Q: The target is an ESAT-6-like protein from Nocardia, with this sequence: MVDYSRDFAFDIDELDQLISRSDGFIGFLADSLDGINNRIATIQQNWHGSAAVAQEDAYREWASGAAAVIDGLTQMYNAAVTARDAYSQAADTNLRMSGG
The starting minibinder is: DSDAEAAYIAALLVRTLLLVVEFSETGDLDDLREAIDTLKRAIDAIERRMRRHGGSDDDRRKLRKFRAVLRAMERLLEARS

The predicted pose of the binder on its target:
Amino acid sequence: MVDYSRDFAFDIDELDQLISRSDGFIGFLADSLDGINNRIATIQQNWHGSAAVAQEDAYREWASGAAAVIDGLTQMYNAAVTARDAYSQAADTNLRMSGG
Amino acid sequence: DSDAEAAYIAALLVRTLLLVVEFSETGDLDDLREAIDTLKRAIDAIERRMRRHGGSDDDRRKLRKFRAVLRAMERLLEARS
């Protein structure tokens, strides 16, 4: 019925653009989280220190969640790179068919 | 066909990434909703594949990270809607 390669295929240029844009986005997100970390360090001069321990625990939980999100996006990025490489290798293999 | 299943999962992950990047540039909540739906499909397909093959520790680590992304997107959608 339907050609599956057409339903989900990206051309190589589209994959290259996505890989570049997503690398930029992941970097921007990582920089933004670093900026949040710097703001938290500045706020540590909170004159009401009675909740300092709870604030540190909440920050640690947030930082762990942020790291997991960055890692998940990075794995999706790696899947895009792998798909691009496999797609390119399949095309090269078809062009390099040996006489048999 | 295992190659077709792996290609399907890879395509869903790549599409999720595209939608996330587009949402980051446009703010269009329809892109965010579609990213959530697409990642759910990817997670479901990965879970089915793991049940068939007996998931490795590496598979479980990857899946936990995809679920973290999904949770973050769902929380963001709730905050914006």
How does it sit?

A: All structures and binding changes here are computational predictions, unconfirmed by measurement. The binder lies against a mostly helical surface, chiefly through its first and third helices. Its Leu13, Thr16, Leu17, Leu39, Phe66 and Val69 gather around target Met76. Its first helix also reaches target Phe8, Phe10, Leu18 and Phe25. Salt bridges join binder Glu25 to target Arg21 and binder Lys65 to target Asp71. This design is the first baseline, and every substitution is in the binder.

Q: Does Val21Lys make it bind the target better?

A: No, it is predicted to bind worse. Val21, in the first helix, rests against target Arg21, Ser22 and Phe25, and the lysine candidate has no reliable pose. A positive charge probably sits badly between an arginine and an aromatic ring.

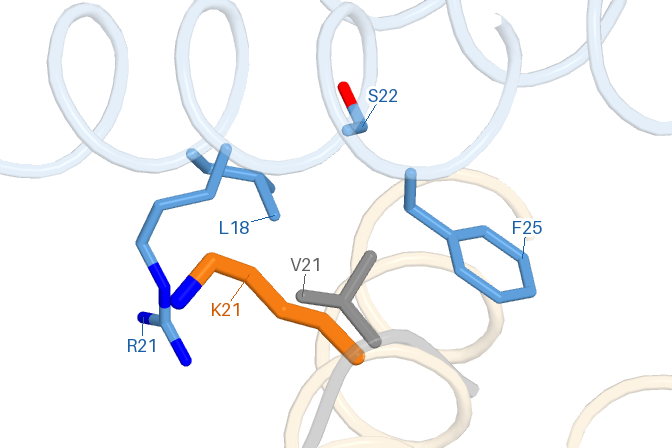
Val21Lys laid onto the baseline pose, with the old side chain gray, the new one orange, and target Leu18, Arg21, Ser22 and Phe25 blue. Dashes in these pictures mark polar contacts in a single prediction; the description keeps to bonds found in a majority of the models.

Q: What is the expected affinity change for Val69Ala?

A: A decrease. Binder Val69, in the third helix, nestles against target Val69, Gly72, Leu73 and Met76. With alanine the placement becomes uncertain, perhaps because a lone methyl leaves this nonpolar patch underfilled.

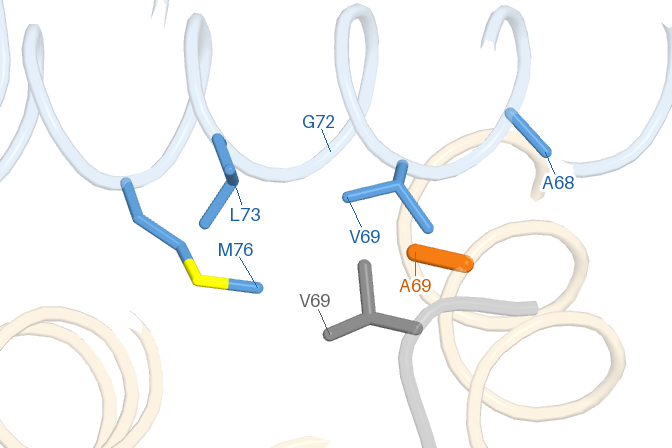
Val69Ala with target Val69, Gly72, Leu73 and Met76.

Q: Does Leu17Phe/Glu22Lys/Lys65Arg still hold on as well as the baseline?

A: No, its predicted hold is far weaker, with no dependable pose. In the baseline, Leu17 fits against target Ser22, Met76 and Tyr77, Glu22 grazes target Arg21, and Lys65 pairs with target Asp71. Phenylalanine may crowd the first site and lysine may repel Arg21, but the three effects cannot be separated.

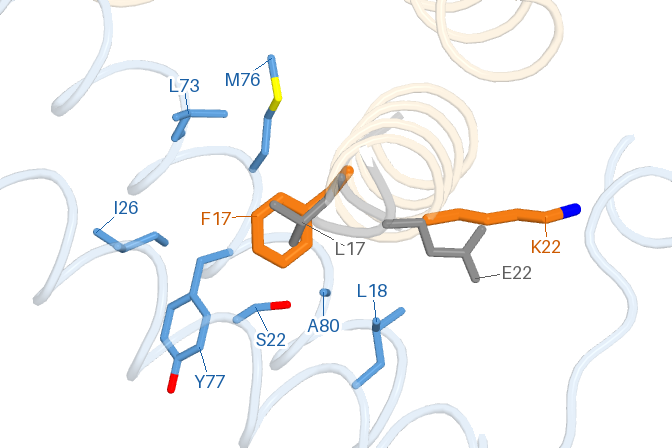
Leu17Phe and Glu22Lys with target residues including Ser22, Met76 and Tyr77.

Q: Is binding lost with Leu18Ile/Val20Ile/Phe66Asp?

A: Yes, predicted binding declines, and no clear arrangement emerges. Binder Leu18 ordinarily meets target Leu18, Val20 meets target Phe25, and Phe66 covers target Gln75 and Met76. Replacing a ring with a charge beside methionine looks the most disruptive, though either isoleucine could contribute.

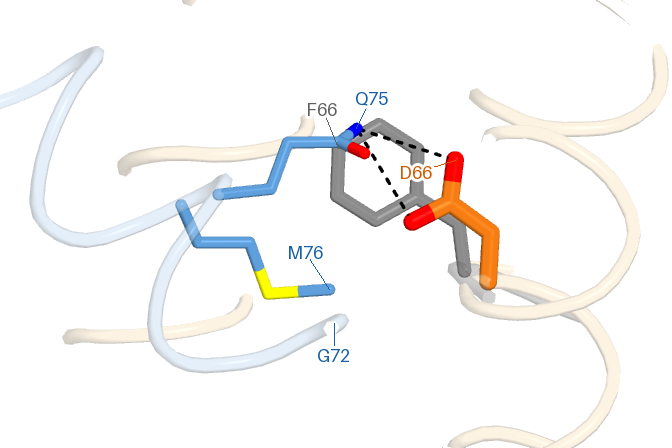
Phe66Asp with target Gly72, Gln75 and Met76.

Q: Does Val69Leu make the binder stick better?

A: No, the prediction is worse binding, without a trustworthy pose. Since smaller alanine and larger leucine both fall short, the space by target Gly72 and Met76 seems to suit valine's size and shape.

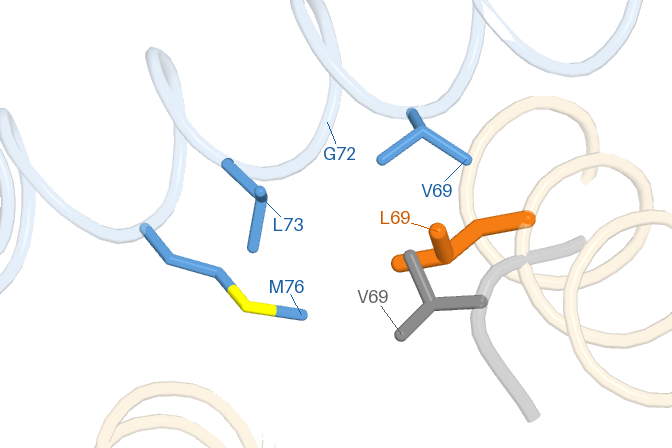
Val69Leu with target Val69, Gly72, Leu73 and Met76.

Q: Does Ser24Ala improve binding?

A: No, predicted binding stays about the same. Either residue at this first-helix position touches target Phe25, so the hydroxyl appears dispensable. The baseline keeps serine.

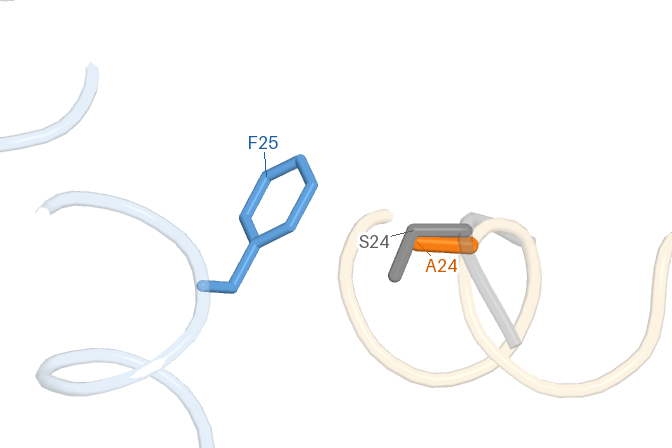
Ser24Ala with target Phe25.

Q: What affinity change is expected for Glu25Leu?

A: A large decrease. Leucine cannot reproduce the salt bridge from binder Glu25 to target Arg21, and the candidate has no well-defined position on the target. That charge pair may anchor the end of the first helix.

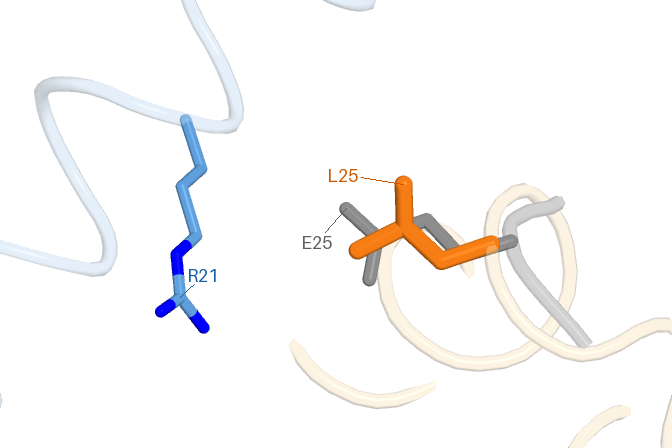
Glu25Leu with target Arg21.

Q: Does Leu39Trp hold onto the target as well as before?

A: No, it is predicted to hold far less well. Leu39 reaches from the second helix to target Met76, and with tryptophan the docking is unresolved. The bulky ring probably cannot fit among the binder side chains already surrounding that methionine.

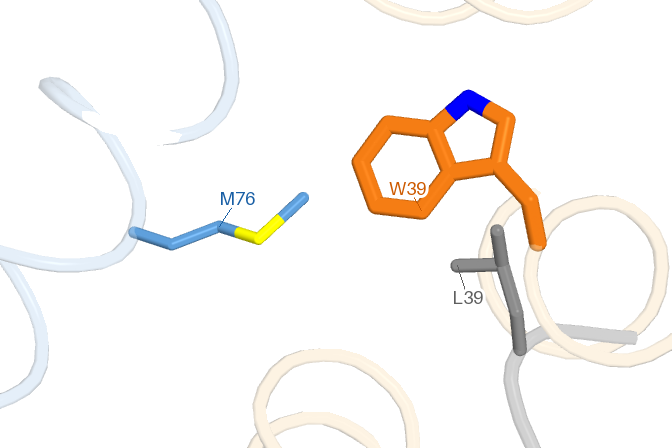
Leu39Trp with target Met76.

Q: Is binding lost with Glu25Tyr?

A: Yes, computed binding falls sharply, again without a credible pose. Tyrosine can hydrogen-bond or stack against arginine, but like leucine it is uncharged. Together they suggest that target Arg21 needs an acidic partner here.

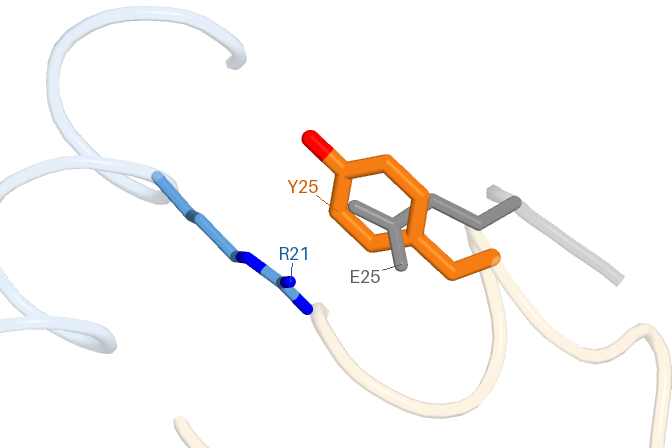
Glu25Tyr with target Arg21.

Q: Does Arg64Phe make it stick better?

A: Yes, it improves predicted binding. Arg64, in the third helix, has no consistent contact with the target, whereas phenylalanine settles against target Ala68. The ring plausibly extends the nonpolar interface over that small side chain. This candidate becomes the baseline.

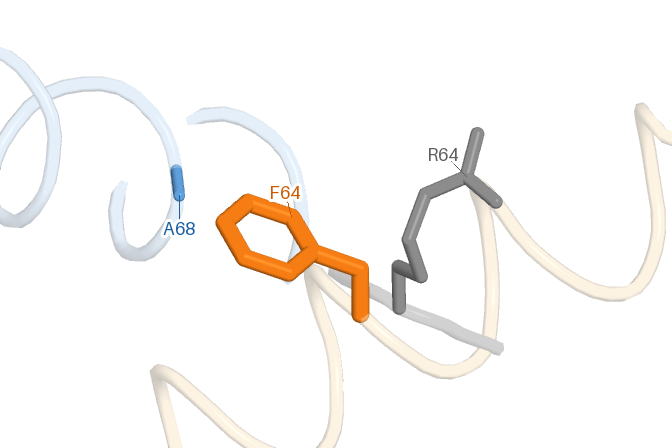
Arg64Phe with target Ala68.

Q: Does Lys65Leu make that baseline bind better?

A: Yes, predicted binding goes up. The salt bridge to target Asp71 disappears, and leucine lies across target Ala68, Asp71 and Gly72. Alanine and glycine leave a shallow surface, and covering it may be worth more than the charge pair. The gain comes even though binder Tyr8 loses touch with target Tyr4 and Phe8, and binder Ala11 with Phe8. Leu65 joins Phe64 in the baseline.

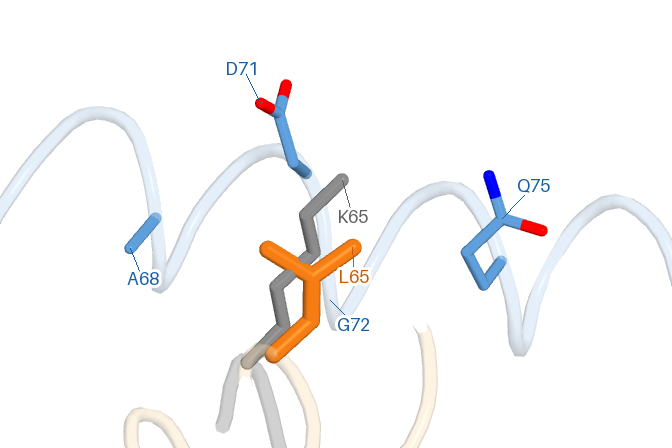
Lys65Leu with target Ala68, Asp71, Gly72 and Gln75.

Q: What is the expected affinity change for Met73Leu?

A: A decrease. Neither side chain at this third-helix position keeps in touch with the target, so the contacts do not explain it. Methionine stays.

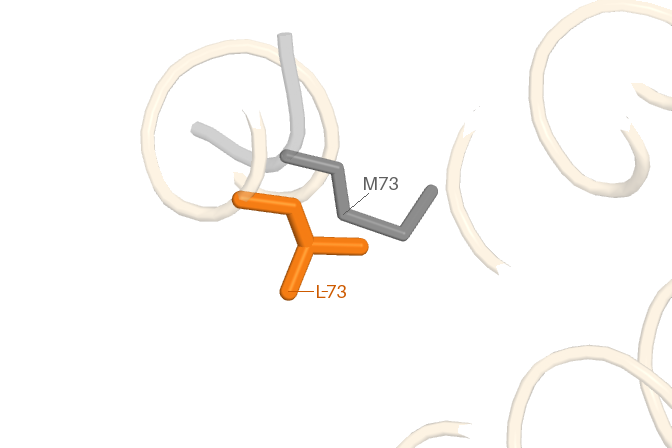
Met73Leu, with no target residue close enough to draw.

Q: Does Arg60Tyr hold on as well as the baseline?

A: Yes, about as well in the prediction. Neither arginine nor tyrosine engages the target steadily from this part of the third helix. Elsewhere, binder Ala11 regains target Phe8, with no net benefit. The substitution is not carried forward.

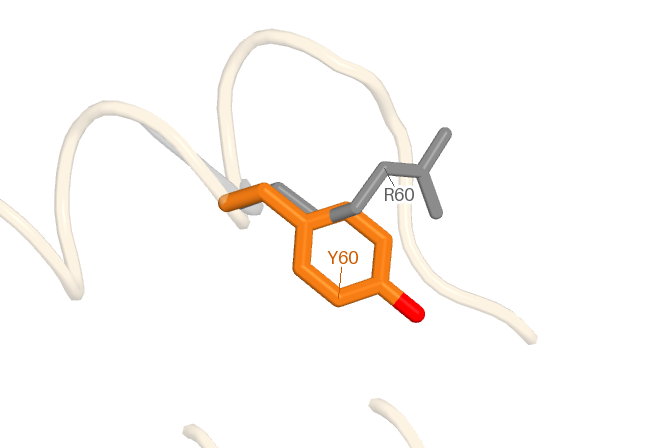
Arg60Tyr, with no target residue near enough to show.

Q: Is binding lost with Thr16Met/Leu18Ser/Leu65Thr?

A: Yes, predicted binding drops steeply, and the placement is unreliable. In the baseline, Thr16 touches target Met76, Leu18 touches target Leu18, and Leu65 spans target Ala68, Asp71 and Gly72. Serine and threonine offer less nonpolar surface, while methionine may crowd Met76. No single substitution can be blamed.

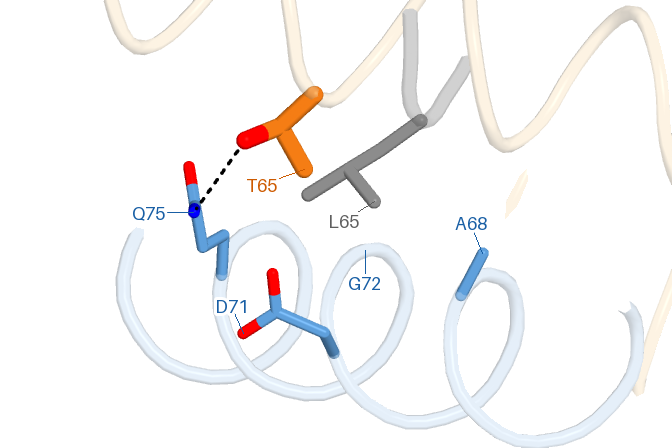
Leu65Thr with target Ala68, Asp71, Gly72 and Gln75.

Q: Does Leu17Val/Ser24Ala/Leu65Val stick better?

A: No, modelled binding is much worse, with no convincing pose. Ser24Ala alone made little difference earlier, which points toward the valines. They may be too short to reach target Met76 and Tyr77 from position 17, or to cover target Ala68 and Gly72 from position 65. Their separate shares are unknown.

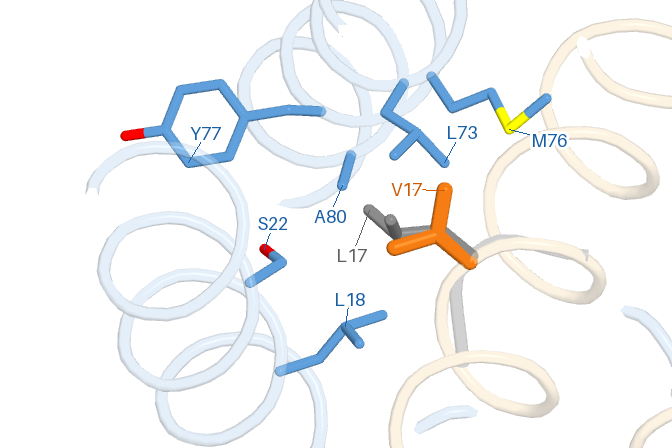
Leu17Val laid onto the baseline pose, with target residues including Ser22, Met76 and Tyr77.

Q: Does Leu65Ile improve binding?

A: No, it is predicted to bind worse. Isoleucine keeps leucine's contacts with target Ala68, Asp71 and Gly72 and adds Gln75, while binder Val21 picks up target Phe25. Those contacts do not account for the decline. Branching next to the backbone may suit this helical position less well, which would also fit the threonine and valine candidates. Leucine stays.

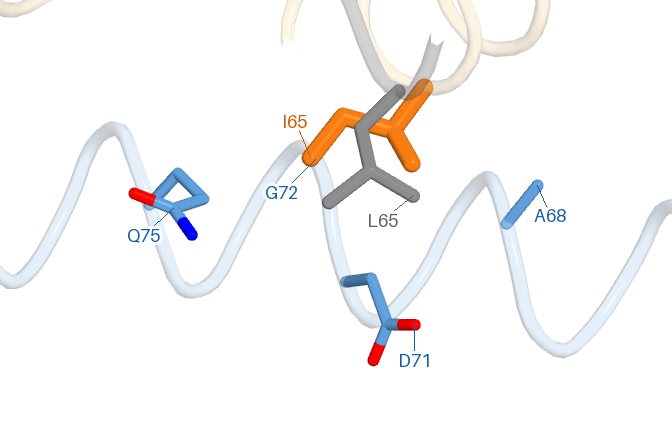
Leu65Ile with target Ala68, Asp71, Gly72 and Gln75.

Q: What affinity change is expected for Ser2Glu/Leu18Lys/Glu22Asp?

A: An increase. All three lie in the first helix. Position 2 has no regular target contact before or after. Lys18 retains the contact with target Leu18 and also reaches target Phe10, presumably using the hydrocarbon part of its long side chain. Asp22 forms a salt bridge with target Arg21, which Glu22 only brushed, and binder Ala11 returns to target Phe8. The new packing and charge pair are both plausible causes, but neither is isolated. This candidate becomes the baseline.

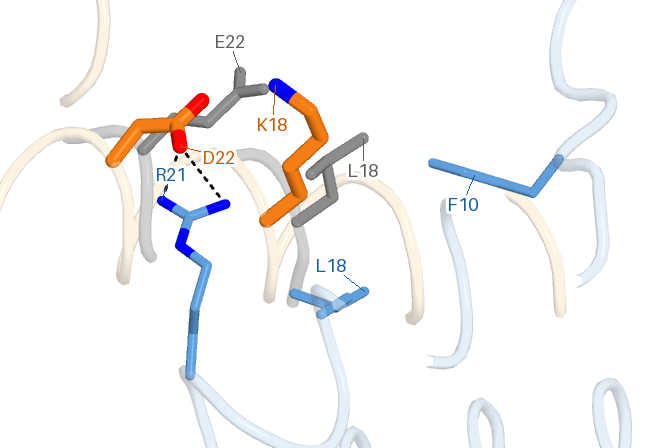
Leu18Lys and Glu22Asp with target Phe10, Leu18 and Arg21.

Q: Which design is best overall?

A: That one, carrying Ser2Glu/Leu18Lys/Glu22Asp/Arg64Phe/Lys65Leu. Its sequence is: DEDAEAAYIAALLVRTLKLVVDFSETGDLDDLREAIDTLKRAIDAIERRMRRHGGSDDDRRKLFLFRAVLRAMERLLEARS

It is predicted to bind far better than the start, with a confidently modelled interface. In this complex, binder Arg61 forms a salt bridge with target Asp71, and binder Arg15 lies against target Phe8. Phe64 no longer shows a steady contact with target Ala68, so the explanation for its benefit remains tentative.

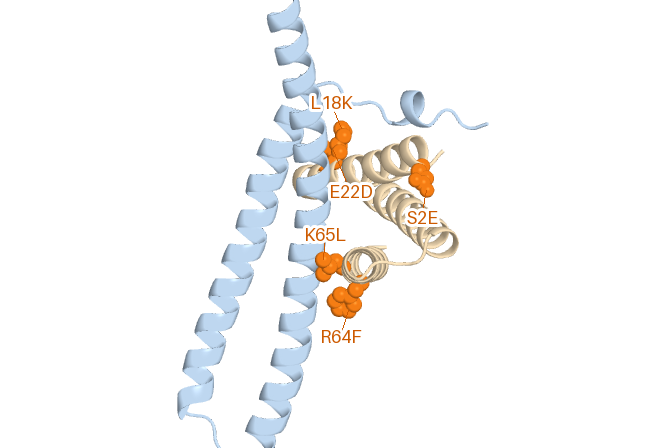
The whole final complex, with the target pale blue, the binder pale orange and the side chains that differ from the start as orange spheres.

Q: What does this target want from a binder?

A: The predictions favor closely fitted, mostly nonpolar side chains around target Met76, supplied by binder Leu13, Thr16, Leu17, Leu39, Phe66 and Val69. Size appears to matter, since tryptophan at 39 and either alanine or leucine at 69 weaken predicted binding. Near target Ala68 and Gly72, they favor phenylalanine at 64 and leucine at 65, where it outperforms both lysine and isoleucine.

Around target Arg21 they favor acidic partners: Glu25 and, less certainly, Asp22. Lys18 beside target Phe10 and Leu18 is likewise supported only as part of a combination. Position 24 accepts serine or alanine, and position 60 arginine or tyrosine.

They argue against lysine at 21 and against trading Glu25 for leucine or tyrosine. Changes to Leu17 or Phe66 deserve caution, though they appear only alongside other substitutions. Met73 is worth keeping too, even though it has no steady contact with the target.